The target was UPF0235 protein G4O13_00445 from Chloroflexota, possibly just one domain of it. Its binding site combined a helical face, a short strand with the loop before it, and the C-terminal tail.

Target sequence: MSQKKATIQVHVQPGARSNELSWLEDGILRVKVTAPPRKGRANQALVALMAEVLGVPKSAVQIIRGTTGRRKLLAIQGLDSGELKKRLSVVEAGK

Starting nanobody: QVQLQESGGGLVQAGGSLRLSCAASGRTDSIYVMGWFRKAPGKEREFVAAIYRRTGVTYYADSVKGRFAFSRDNAKNTVYLQMNSLKPEDTAVYYCVASTTPNIRGNIDSDYHYWGQGTQVTVSS

Numbering runs sequentially along each chain, not by an antibody scheme, and mutations always refer to the binder. Every structure and binding outcome here was computed, with no affinity measurement behind it.

Initially, the binder's CDR2 lay against target Glu52, Val53 and Leu49 in the helix and Asn19 to Leu21 along the loop and strand. Its framework Phe47 rested on target Val90 in the tail.

The first candidate carried Gly106Arg, at a CDR3 glycine that grazed target Val90. This was predicted to impair binding. The complex could not be modelled reliably; perhaps arginine was too bulky here, or the loop needed glycine's flexibility.

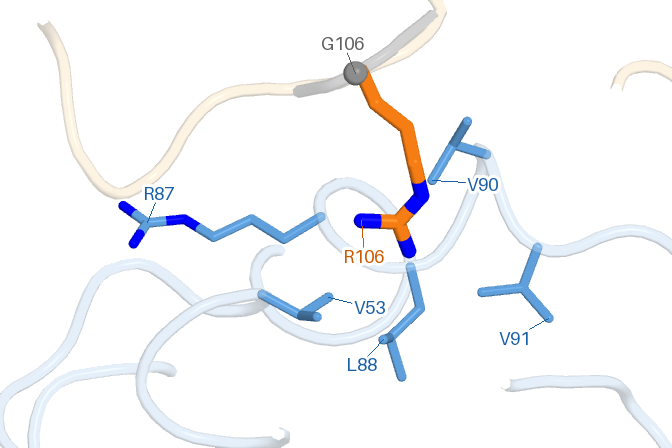
Gly106Arg laid onto the earlier pose near target Arg87, Val90 and Val91, with the old side chain gray, the new one orange and target residues blue. The close-ups each come from a single predicted structure, whose polar contacts are dashed; the description keeps to bonds found in a majority of the models.

Next came Arg54Tyr and Tyr59Gln in CDR2. The arginine had made a backbone hydrogen bond with target Glu52 and sat near the like-charged target Lys58, while the tyrosine lay on target Leu21, Val53, Val90 and Val91. The result was a poorer predicted binder with an uncertain pose. Polar glutamine may have suited that hydrophobic patch badly.

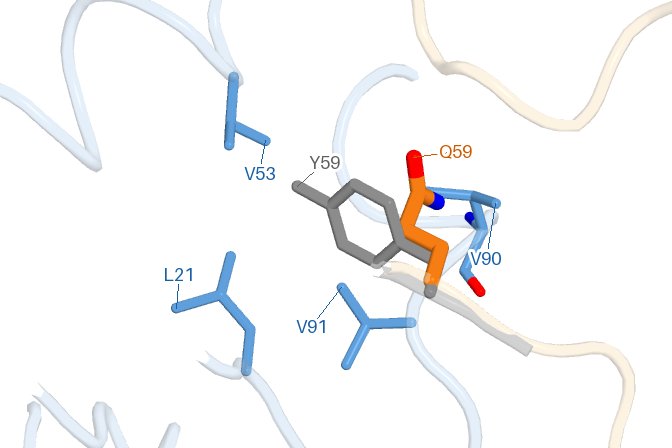
Tyr59Gln laid onto the earlier pose, with target Leu21, Val53, Val90 and Val91.

Tyr52Asn replaced a CDR2 ring resting on target Glu52 and Val53, and Asn107Tyr a CDR3 residue touching target Val90. Together they were predicted to impair binding. No dependable pose emerged, possibly because asparagine covered less of the helix.

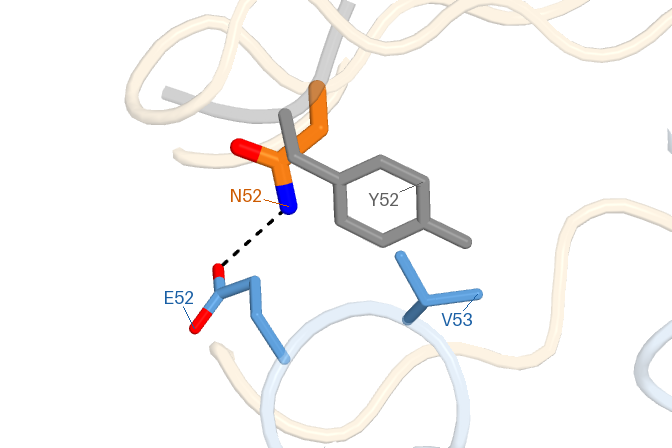
Tyr52Asn beside target Glu52 and Val53.

Another candidate paired Thr58Gln, where the backbone hydrogen-bonded to that of target Asn19, with Tyr59Lys over the hydrophobic patch. It was a poorer predicted binder than the start. Its placement was unresolved, but burying a charge among leucine and valines would plausibly be costly.

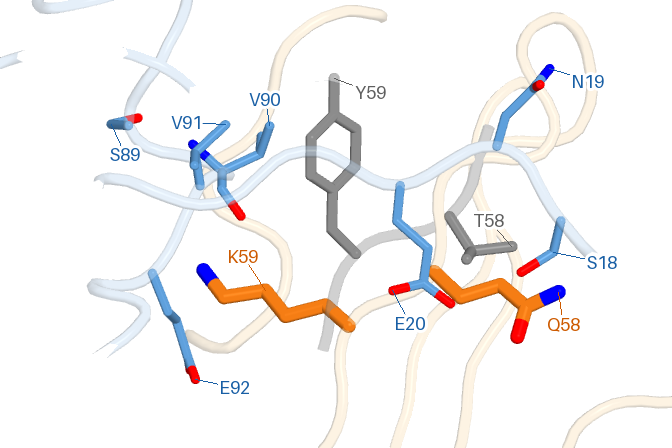
Tyr59Lys and Thr58Gln near target Asn19, Glu20, Val90 and Val91.

Tyr32Phe altered a CDR1 residue that brushed target Glu52. It came with Thr55Asn, at a threonine that hydrogen-bonded to target Asn19 and Glu52 and leaned on target Leu49. The pair was predicted to impair binding and gave no trustworthy pose. Either the tyrosine's hydroxyl or the threonine's fit could have been missed.

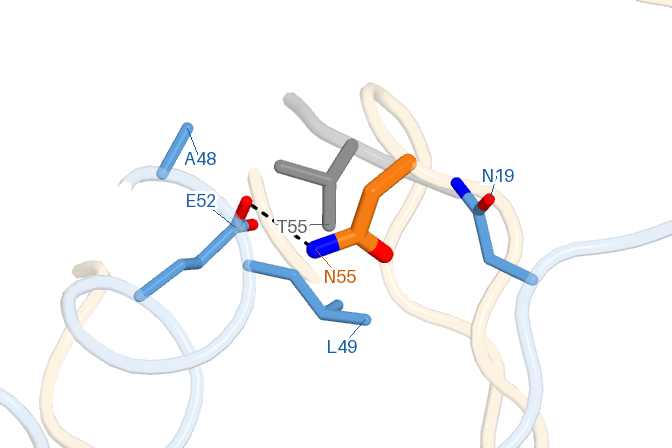
Thr55Asn among target Asn19, Ala48, Leu49 and Glu52.

Tyr52His, on the target helix, was combined with Gly106Val and Asn107Val, both beside target Val90. This made a poorer predicted binder. With no reliable pose the cause stayed unclear, though adding nonpolar side chains near the tail was not enough in this combination.

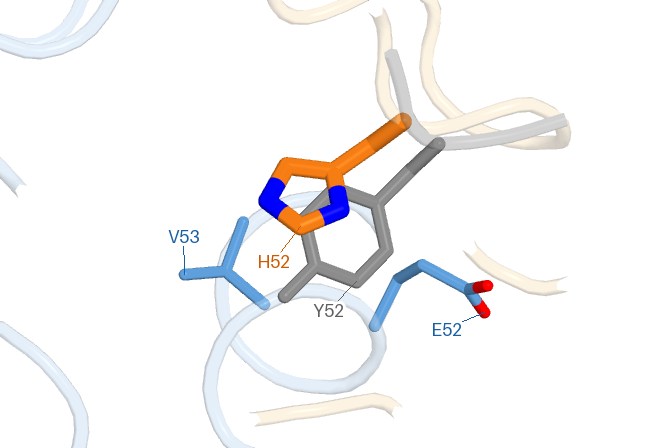
Tyr52His beside target Glu52 and Val53.

Arg54Lys changed the arginine near target Glu52 and Lys58, and Asn103Asp a CDR3 residue that skimmed target Gly55 and Arg87. These were predicted to improve binding, giving a new best design so far. Lys54 kept the backbone bond and settled against target Glu52, with the nearby like charge no longer evident. Asp103 formed salt bridges with target Lys86 and Arg87, and binder Tyr32, Arg53 and Asn107 gained hydrogen bonds. Either mutation could have helped.

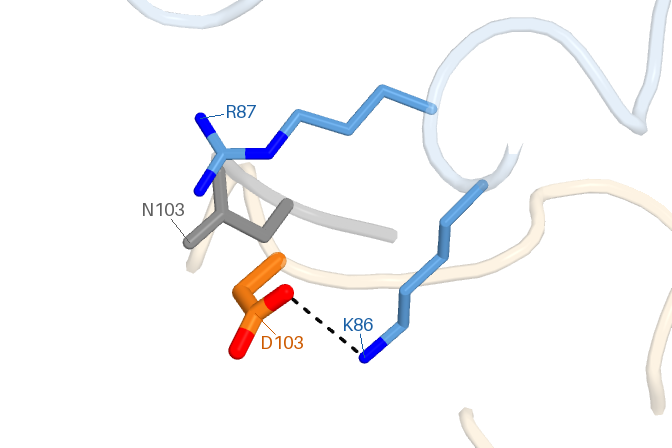
Asn103Asp with target Lys86 and Arg87, the old binder laid onto the new pose.

From that design, Asp103Asn reversed the salt-bridging substitution, while Asp109Asn and Tyr112Glu changed CDR3 residues without lasting target contacts. This candidate was a better predicted binder and was carried forward. None of the new residues held a steady contact, but the pose shifted: binder Val57 gained contact with target Glu20 and Leu21, and binder Thr58 paired with target Asn19's backbone. The salt bridges were apparently dispensable, though why the pose moved was unexplained.

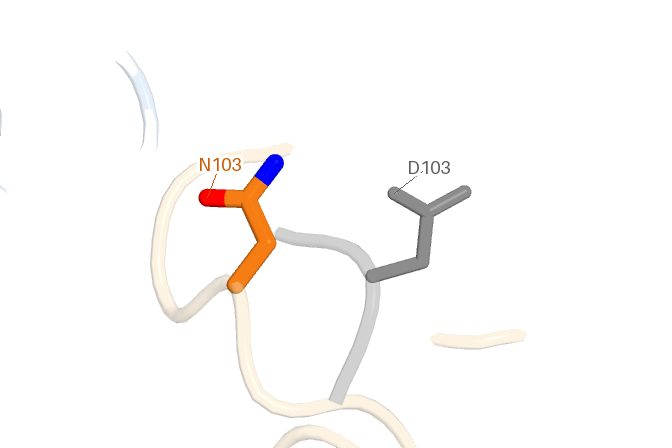
Asp103Asn, the old binder laid onto the new pose, with no target residue close enough to draw.

Tyr32Lys and Tyr52Arg then replaced rings touching target Glu52, the former also hydrogen-bonded to its backbone. They were predicted to impair binding severely. No credible pose remained, suggesting that positive charges near the glutamate could not substitute for aromatic packing.

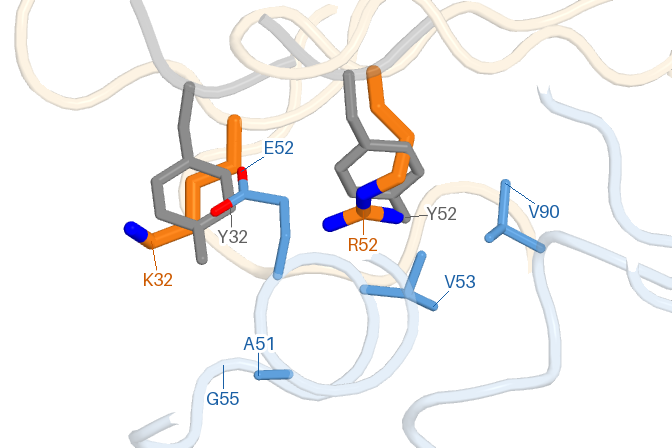
Tyr52Arg and Tyr32Lys near target Glu52, Val53 and Gly55.

Gly56Lys changed a glycine at the edge of target Asn19 and Glu52, and Val57Ser a valine nestled among target Asn19, Glu20, Leu21 and Leu49. The candidate was a poorer predicted binder than the best design so far. Lys56 found no steady partner and Ser57 touched only target Asn19, so lost nonpolar contact with the leucines was a likely cause.

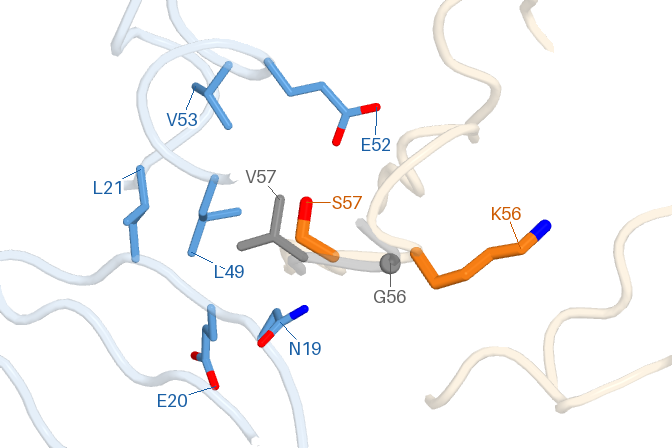
Val57Ser and Gly56Lys near target Asn19, Glu20, Leu21 and Leu49.

Thr55Tyr replaced the threonine set against target Ala48, Leu49 and Glu52, and Arg105Lys a CDR3 arginine hydrogen-bonded to the backbone of target Ser89 and Glu92. A much poorer predicted binder resulted. Tyr55 retained the packing and backbone bonds but lost the side-chain bond to target Glu52, while Lys105 only grazed the tail. Both losses may have mattered.

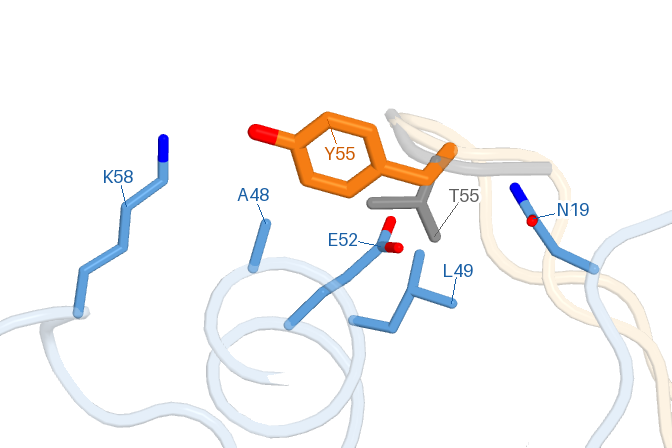
Thr55Tyr among target Asn19, Ala48, Leu49 and Glu52.

Val57Ala came with Tyr59His, altering the valine between the target's strand and helix and the tyrosine now on target Leu21, Ser22, Val90 and Val91. These were predicted to impair binding greatly. Ala57 reached only target Leu49 and His59 scarcely met target Leu21, probably leaving the hydrophobic surface underfilled.

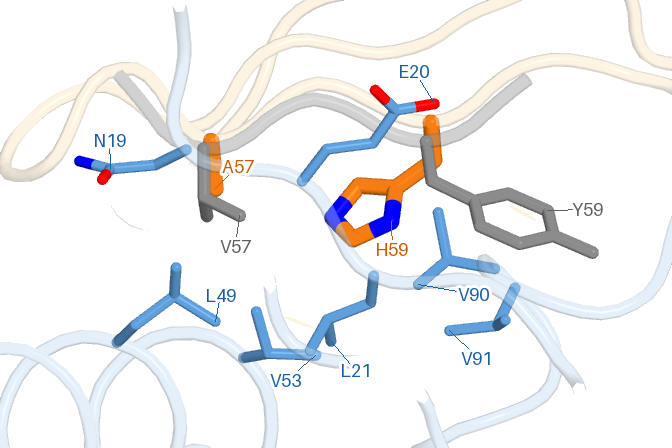
Tyr59His and Val57Ala near target Leu21, Leu49, Val90 and Val91.

Tyr52Asp and Tyr59Thr removed the rings covering the target's helix and hydrophobic patch, respectively. This was a far poorer predicted binder, with no well-defined pose. Both replacements were smaller, and the aspartate may also have repelled target Glu52.

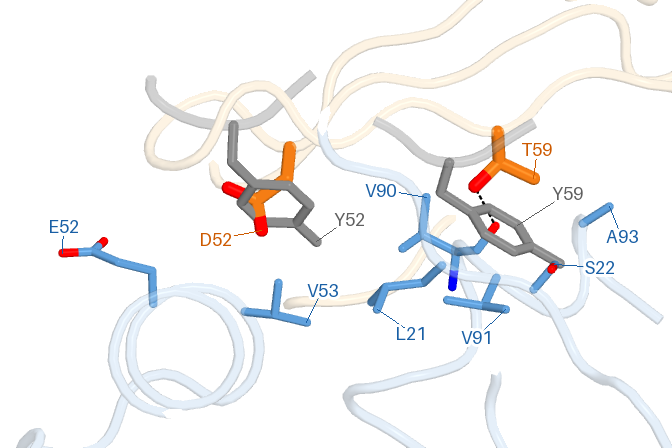
Tyr59Thr and Tyr52Asp near target Leu21, Glu52, Val53 and Val90.

Tyr59Met was tried alone, again replacing the ring on target Leu21, Ser22, Val90 and Val91. It was predicted to improve binding and became the best design so far. Met59 contacted target Leu21, Val53, Val90 and Val91, and binder Ile104 reached target Val90. A flexible nonpolar chain probably fitted this patch better than tyrosine or the more polar replacements.

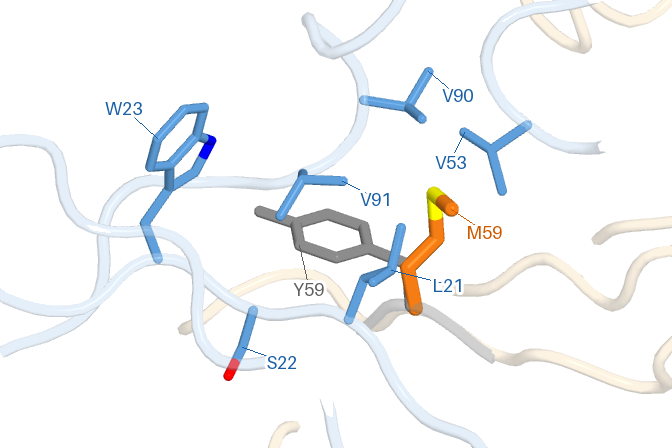
Tyr59Met among target Leu21, Val53, Val90 and Val91.

On that background came Tyr52Met at target Glu52 and Val53, Gly56Gln at the interface's edge, and Val57Asn against target Asn19, Glu20 and Leu49. The combination was predicted to impair binding sharply. The binder could not be placed with confidence; losing the ring or making position 57 polar were both plausible causes.

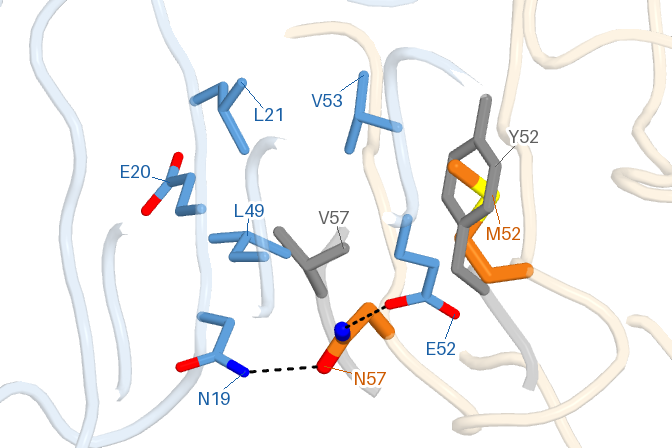
Val57Asn and Tyr52Met near target Asn19, Leu49, Glu52 and Val53.

Thr55Arg replaced the threonine bonded to target Glu52, and Thr58Tyr one whose backbone paired with target Asn19 and Leu21 and whose hydroxyl bonded to the Asn19 backbone. The outcome was a poorer predicted binder. Arg55 formed a salt bridge with target Glu52 but approached target Lys58. Tyr58 kept the backbone pairing and touched target Ser18, yet lost the side-chain bond. Repulsion and lost threonine bonds may have outweighed the gains.

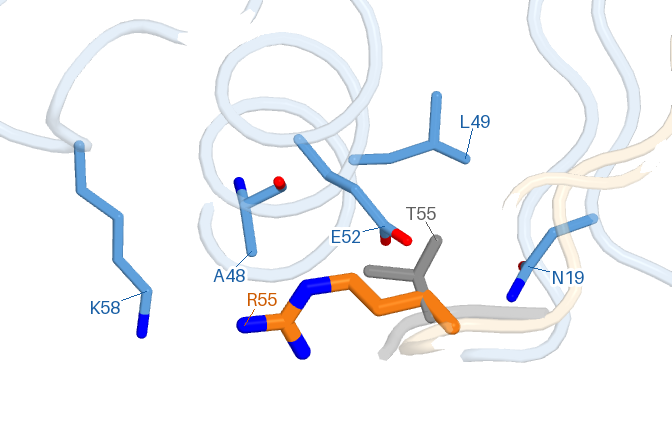
Thr55Arg near target Leu49, Glu52 and Lys58.

Tyr52Phe, on the target helix, was paired with Val57Thr, beside target Asn19, Glu20 and Leu49. Predicted binding was essentially unchanged, and neither was kept. Phe52 preserved the ring's contacts, while Thr57 preserved the valine's and added target Val53. This suggested that shape mattered more than a hydroxyl at either position.

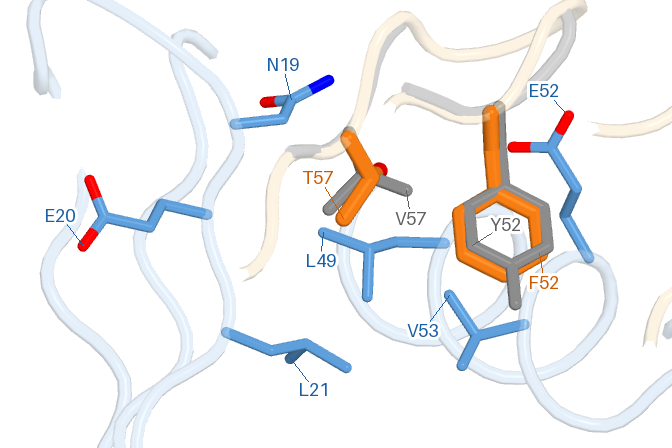
Val57Thr and Tyr52Phe near target Asn19, Leu49, Glu52 and Val53.

Gly56Arg changed the glycine fringing target Asn19 and Glu52, and Pro102Asn a CDR3 proline resting on target Gly55. Together they were predicted to improve binding and became the best design so far. Arg56 stayed peripheral, whereas Asn102 kept the proline's contact and hydrogen-bonded to the backbone of target Val53 and Leu54. Satisfying exposed carbonyls at the helix end was a plausible benefit, although neither mutation was tested alone.

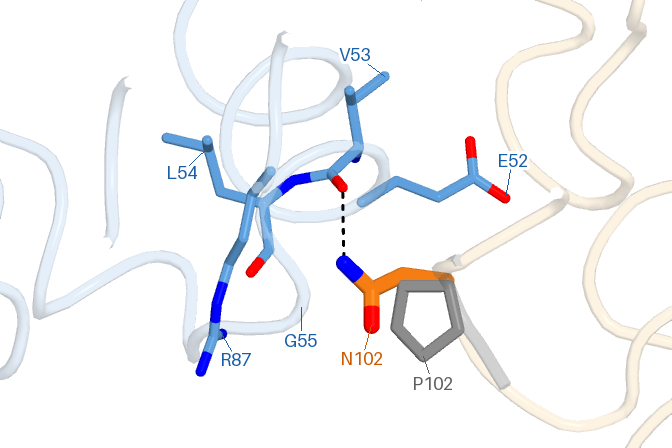
Pro102Asn near target Val53, Leu54 and Gly55.

Tyr32Phe, Tyr52Arg and Thr58Lys altered the tyrosines on target Glu52 and the threonine bonded to target Asn19 and Leu21. This candidate was a far poorer predicted binder. Its pose was indeterminate, perhaps because a ring and hydrogen-bonding hydroxyls were lost together.

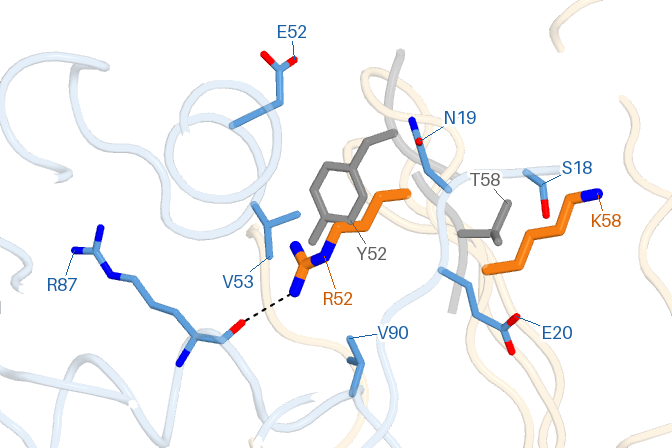
Thr58Lys and Tyr52Arg near target Asn19, Glu20, Glu52 and Val53.

The best design overall carried Arg54Lys, Gly56Arg, Tyr59Met, Pro102Asn, Asp109Asn and Tyr112Glu. It was a far better predicted binder than the start, with a confidently modelled interface.

Final sequence: QVQLQESGGGLVQAGGSLRLSCAASGRTDSIYVMGWFRKAPGKEREFVAAIYRKTRVTMYADSVKGRFAFSRDNAKNTVYLQMNSLKPEDTAVYYCVASTTNNIRGNINSDEHYWGQGTQVTVSS

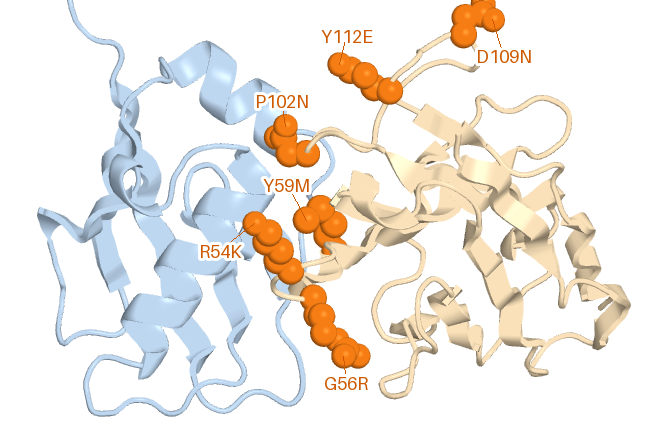
The final complex, with the target pale blue, the binder pale orange and side chains that differ from the start as orange spheres.

For this target, the predictions favored an interface built around CDR2. At binder position 52 they favored tyrosine or phenylalanine over target Glu52 and Val53; at 57, valine or similarly branched threonine against target Leu49; and at 59, methionine on the patch around target Leu21, Val53 and Val91. Threonines at 55 and 58 supplied hydrogen bonds to the target's helix and strand edge. Binder Tyr32 and Lys54 also engaged target Glu52, Asn102 bonded to the helix end, and Phe47 and Ile104 covered target Val90.

The predictions disfavored arginine at binder position 106 and, on evidence from combined mutations, losing the six-membered ring at 52, shrinking 57, placing polar or charged residues at 59, and replacing the threonines at 55 or 58. Close nonpolar fit and hydrogen bonds to the target's backbone appeared more dependable than added salt bridges.